Side-chain edits in a minibinder for an unannotated bacterial protein

The target was an unannotated bacterial protein, or possibly one domain of it: MSSDYNIIKLHEGKVVDDEAISLMQLSRICHLPPAFVVELVDEGILEPDGESASNWRFSFSVVERVKTVARFQHDLDVNLAGAALALELLDRIETLRAQLKQQ

The starting minibinder was: SKRRRYELAREFFSVMLNLESEFKEMKEDYEESGGDEEILEEMEDVLELFERFKEVFRERIRELREEL

Structure prediction before any mutation:
Amino acid sequence: MSSDYNIIKLHEGKVVDDEAISLMQLSRICHLPPAFVVELVDEGILEPDGESASNWRFSFSVVERVKTVARFQHDLDVNLAGAALALELLDRIETLRAQLKQQ
Amino acid sequence: SKRRRYELAREFFSVMLNLESEFKEMKEDYEESGGDEEILEEMEDVLELFERFKEVFRERIRELREEL
């Protein structure tokens, strides 16, 4: 049971960065300027591994988060600080809901 | 368009106000059931985030309205 589960997680993770993408790759996938992605990291919206922009590694799962922030800015005309606040609220509420349902 | 952005911002704000109301009810129910104090403190932090969100978005909605 747990051995099979660990194997699935390791295979899915290919954590050795097979699934990780760079700043420039993320920029290209989302069709957004690299400077925009840098701002998302500065605001805490994205938290890549790595010490500098040239070495950042993002999970591919962040692509949808980047697109969501871009929609917030485009559709609601809010700055990045406002978008970050909205996303933090939604994240924390979802986490707490999941915790309480388990209880 | 500026009117569409204004209308979307108002709609989103209304959705978030409803979410805040539902969250407050969830917190009250959890507290009445003898909920964990650490989790209740996290819920208070979320309510503080809602207050900051409302400050930011009320100002932005006002600005969008004035640009119409």

All structures and binding effects described here are computational predictions that only experiment could confirm.

The first variant made the edit R5Q in binder helix 1, where arginine hydrogen-bonded to the backbone of target H74. Predicted affinity increased, and the variant became the template, the design on which further edits were made and judged. Glutamine kept the hydrogen bond and also lay against target D77, while binder K2, L8 and R52 gained contacts with target D77, D75 and L85, respectively. The shorter side chain may have allowed a closer fit.

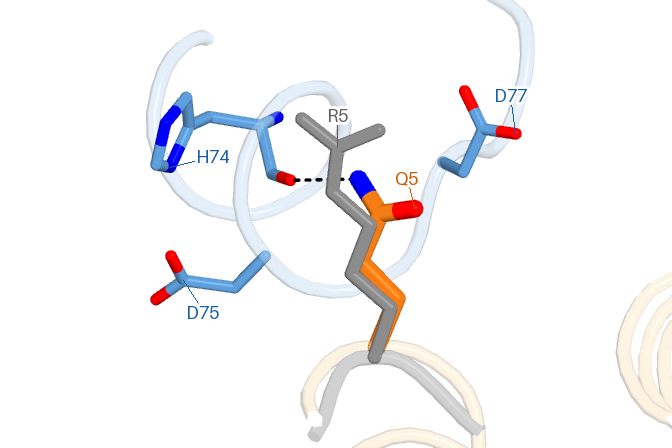
R5Q beside target H74, D75 and D77, with the old side chain gray, the new one orange and target residues blue. Here and below, any dashes link polar atoms that lie close in one sampled model; the description keeps to bonds found in a majority of the models.

R60Y, in helix 2, replaced an arginine that held target D77 through packing, a salt bridge and a backbone hydrogen bond. Predicted affinity decreased sharply, and the edit was dropped. No reliable binding arrangement emerged, perhaps because this template depended on those contacts.

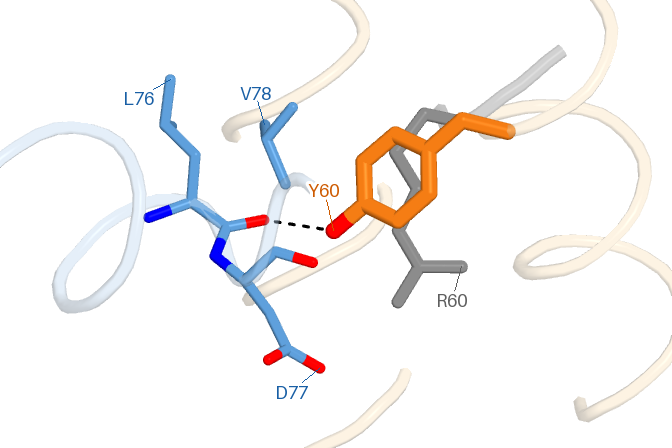
R60Y beside target L76, D77 and V78.

A9P and F12W came together in helix 1, where alanine grazed target L76 and phenylalanine sat against target F72, L76 and A86. The pair was predicted to diminish binding greatly and was discarded. The complex could not be modelled with confidence. Proline can disrupt a helix and tryptophan needs more room, but neither effect was isolated.

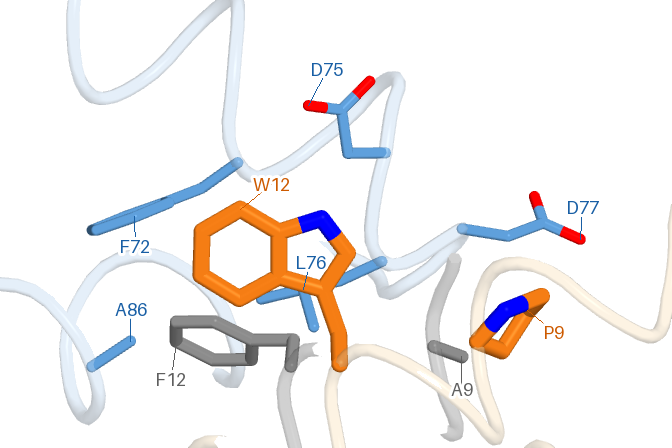
A9P and F12W near target F72, L76 and A86.

K2R and L8Y altered two helix 1 residues, a lysine salt-bridged to target D77 and a leucine resting on target D75. They were expected to hurt binding, so the template stood. Tyrosine still reached D75, but arginine found no lasting partner, making the lost salt bridge a plausible cause.

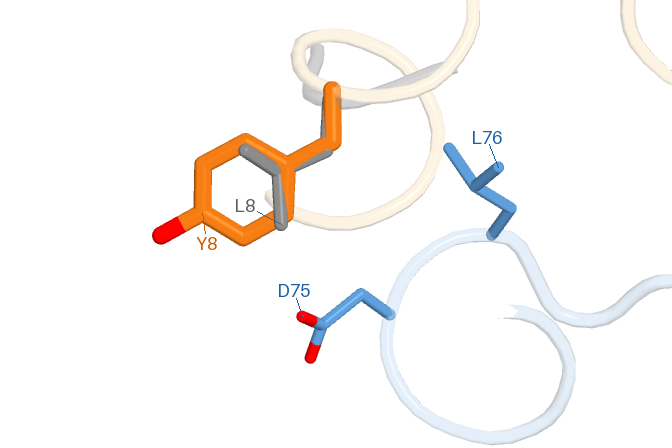
L8Y beside target D75 and L76.

In helix 2, F57I replaced a ring lying on target V78 and G82, and L64I replaced a leucine touching target D77. A large decrease in predicted affinity ruled the pair out. I57 only brushed target L76 and V78, I64 lost contact, and other contacts shifted, with binder K2 losing its salt bridge. Isoleucine, branched close to the backbone, probably lacked the reach needed at one or both sites.

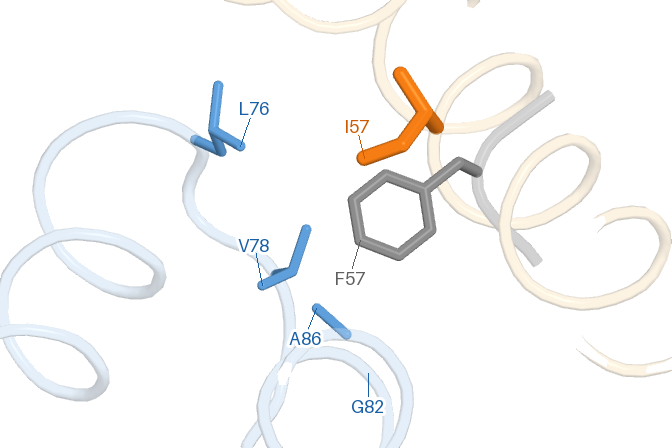
F57I among target L76, V78, G82 and A86.

F23W enlarged a helix 1 ring that met target I93 and L96, while R52F replaced a helix 2 arginine lying along target L85. This variant was expected to hurt binding severely and was set aside. Its placement on the target was uncertain, so crowding by tryptophan remained only a guess.

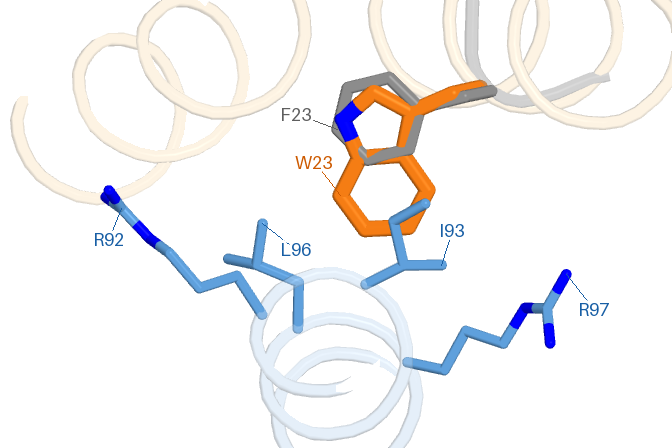
F23W, overlaid on the template's pose, with target R92, I93, L96 and R97.

E42T and V46A changed lightly engaged helix 2 residues. Both skimmed target R92 and L96, the glutamate also reaching target Q99 and the valine target L89 and I93. Predicted affinity decreased, and neither edit was kept. T42 settled on L96, but A46 no longer reached I93, and binder F23, D45 and R52 lost contacts. The smaller alanine may have loosened the surrounding packing.

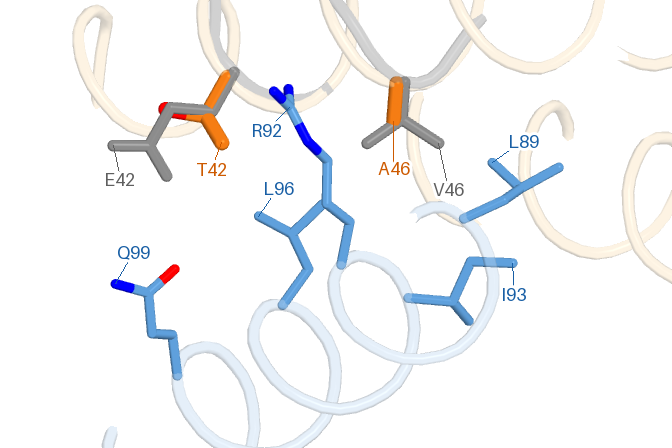
E42T and V46A near target L89, R92, I93, L96 and Q99.

R52K exchanged the arginine on target L85 for lysine. Predicted affinity was essentially unchanged, and the template kept arginine. Lysine made the same contact, presumably because either side chain can lay its hydrocarbon stem against a leucine.

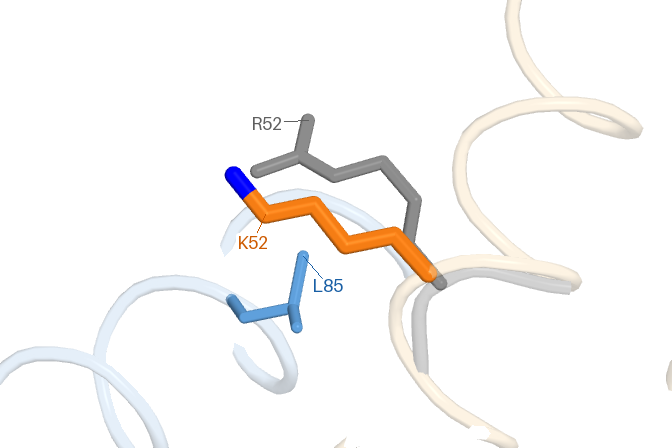
R52K beside target L85.

L47V and L49M edited two helix 2 leucines, the first without a stable target contact and the second against target E88, L89 and R92. The pair was expected neither to help nor to hurt and was not adopted. Valine stayed out of the interface, while methionine, flexible and similarly nonpolar, covered the same three residues.

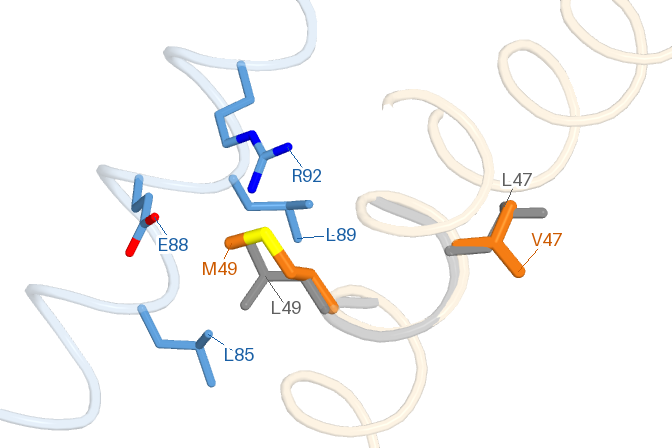
L47V and L49M with target L85, E88, L89 and R92, the template overlaid on the new pose.

Q5V and L19A, in helix 1, removed the glutamine that engaged target H74 and D77 and a leucine that covered target I93. Predicted affinity decreased steeply, and the template was retained. No convincing complex was obtained. Valine has no side-chain hydrogen-bonding group and alanine offers little nonpolar surface, so either loss could have mattered.

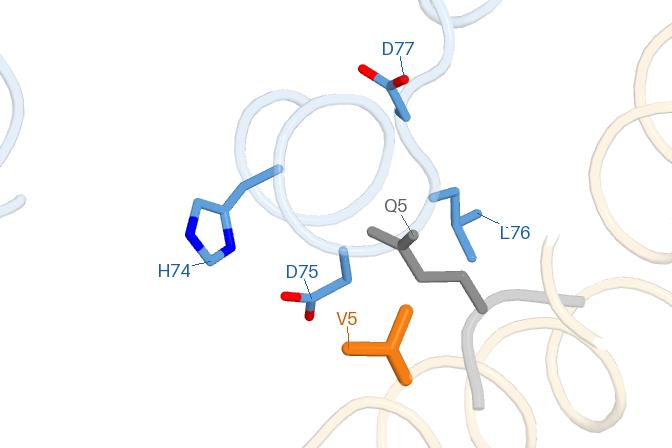
Q5V beside target H74, D75, L76 and D77.

E42Q and V46P returned to the helix 2 residues skimming target R92 and L96. They were predicted to diminish binding strongly and were dropped. Q42 remained marginal, whereas P46 packed against L96 and binder D45 added packing with R92. These contacts did not explain the result, though proline may have strained the helix.

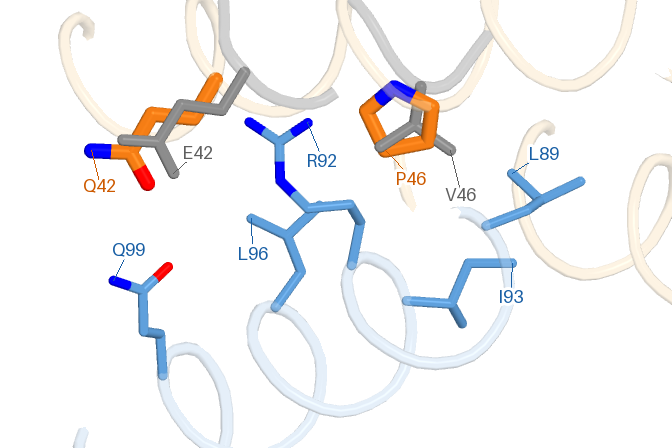
E42Q and V46P near target L89, R92, I93, L96 and Q99.

L64P replaced the leucine touching target D77 near the end of helix 2. The edit was expected to hurt binding and was not kept. Proline made no lasting contact, binder K2 and D45 lost their salt bridges, and binder M16 left target L90. Such distant changes suggested a shift in how the whole binder sat.

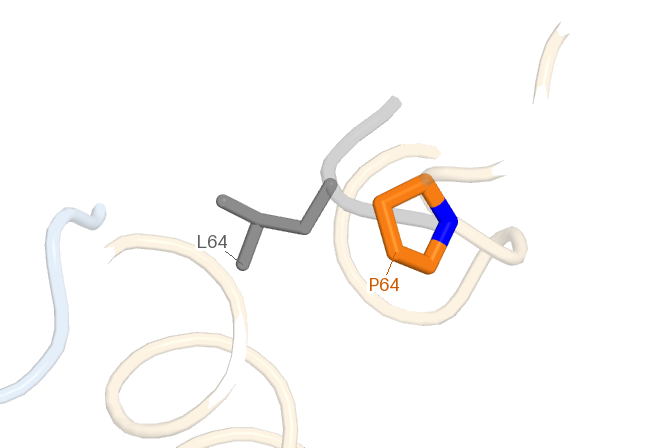
L64P, with the template overlaid on the new pose and no target residue near enough to draw.

V15S changed a helix 1 valine with no regular target partner, and D45E lengthened the helix 2 acid paired with target R92. Together they were predicted to boost binding, and the variant became the template. Serine remained unengaged and glutamate kept the salt bridge, while binder V46 and F53 gained packing on target I93 and A86, respectively. The longer acid may have let helix 2 settle better, although the edits were not tested separately.

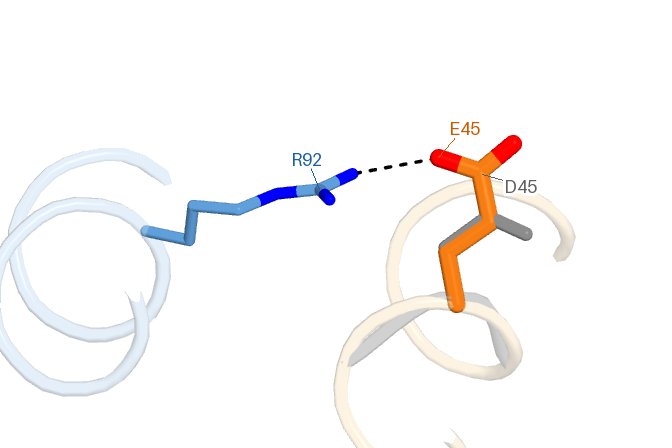
D45E beside target R92, the earlier template overlaid on the new pose.

A9L enlarged the alanine grazing target L76, and R60Y again removed the arginine bound to target D77. Predicted affinity increased, and both edits entered the template. Leucine packed against L76, while tyrosine lay across target V78, N79 and G82, hydrogen-bonding to N79 and the G82 backbone. Since R60Y alone had fared badly, its value apparently depended on context, supplied by A9L, the intervening V15S and D45E, or some combination.

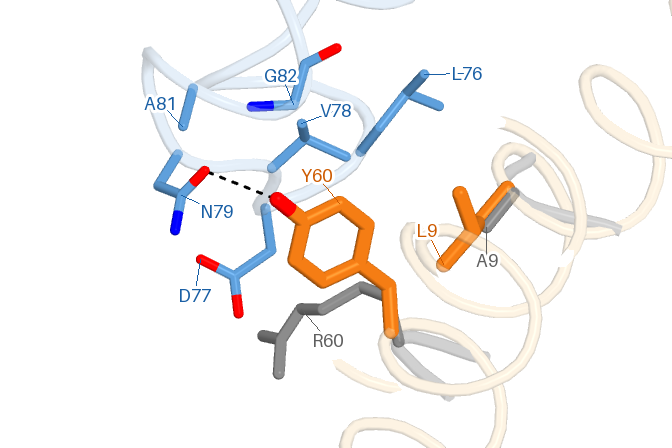
A9L and R60Y with target L76, D77, V78, N79 and G82.

E42D shortened the glutamate at the edge of target R92, L96 and Q99, while Y60H replaced the tyrosine on target V78, N79 and G82. Predicted affinity held about level, leaving the template in place. D42 stayed peripheral, and histidine leaned on target D77 and hydrogen-bonded to the backbones of target L76 and D77. These contacts may have compensated for those of tyrosine.

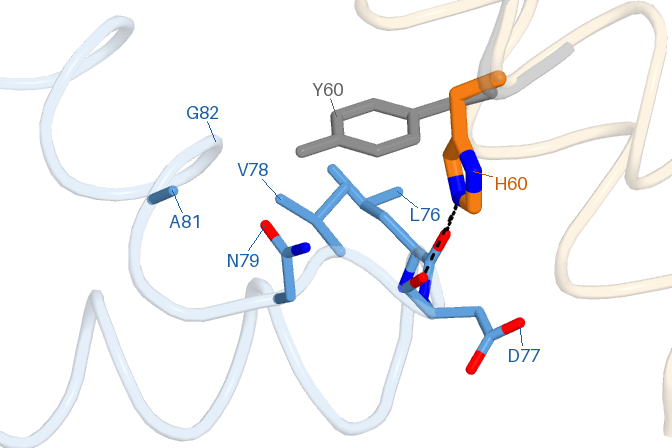
Y60H among target L76, D77, V78, N79 and G82.

E45Y removed the acid salt-bridged to target R92. Little change in binding was predicted, and the edit was not carried forward. Tyrosine packed against R92, while binder E42 took over the salt bridge and met target L96, probably offsetting both the lost charge and binder L49's lost contact with target L85.

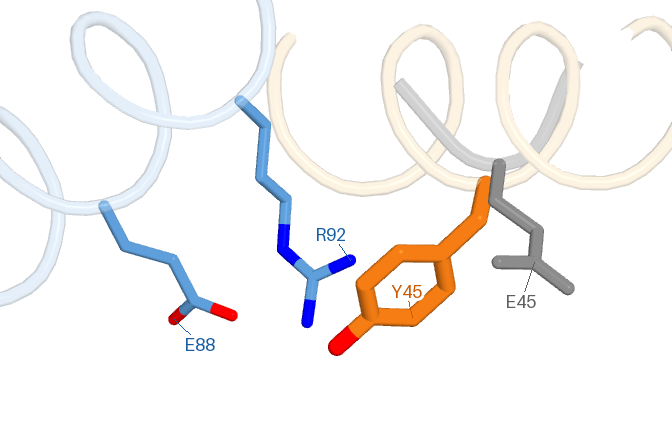
E45Y beside target E88 and R92.

F12W enlarged the ring on target F72, L76 and A86, and R52D reversed the charge of an arginine by then only brushing target L85. Predicted affinity scarcely moved, and the template stood. Both new residues kept the old contacts. Tryptophan evidently could fit here, which cast suspicion on proline in the earlier A9P and F12W pair, although the templates differed.

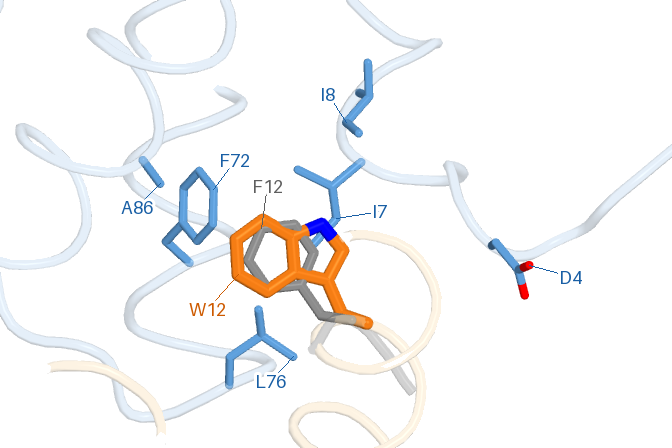
F12W with target D4, I7, I8, F72, L76 and A86, the template overlaid on the new pose.

The best design combined R5Q, A9L, V15S, D45E and R60Y, with predicted binding far better than at the start: SKRRQYELLREFFSSMLNLESEFKEMKEDYEESGGDEEILEEMEEVLELFERFKEVFREYIRELREEL

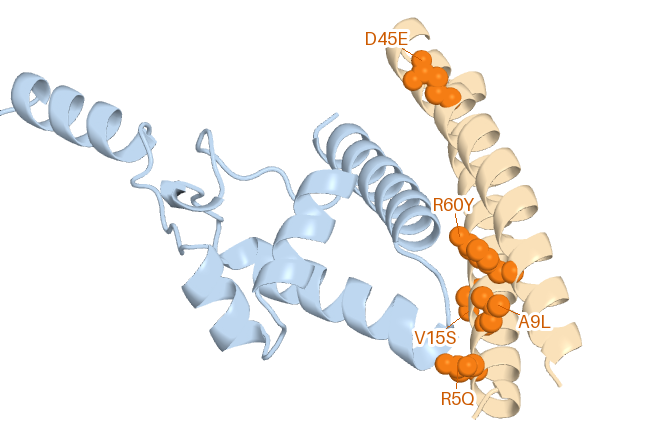
The final complex, with the target pale blue, the binder pale orange and side chains differing from the start as orange spheres.

Overall, the predictions favored two helices laying nonpolar side chains along the target from F72 to L100. Binder L9, F12 and F57 covered the region around target L76 and V78. Binder M16, L19, F23, L49, F50 and F53 covered the helical face from target L85 to L96, and binder M26, Y30 and M43 met target L100, though several of these positions were never varied. Tryptophan at 12 and methionine at 49 could be accommodated.

Around this core, the favored binder had glutamine at 5 for the target H74 backbone, lysine at 2 for target D77, and an acid at 45 or 42 for target R92, alongside the unedited E22 facing target R97. A hydrogen-bonding ring at 60, tyrosine or histidine, was favorable only in designs that also carried L9, S15 and E45. The predictions disfavored variants that put proline in either helix, those that included smaller side chains at binder positions 19, 46 or 57, and the pairing of F23W with R52F, although most of that evidence came from paired edits.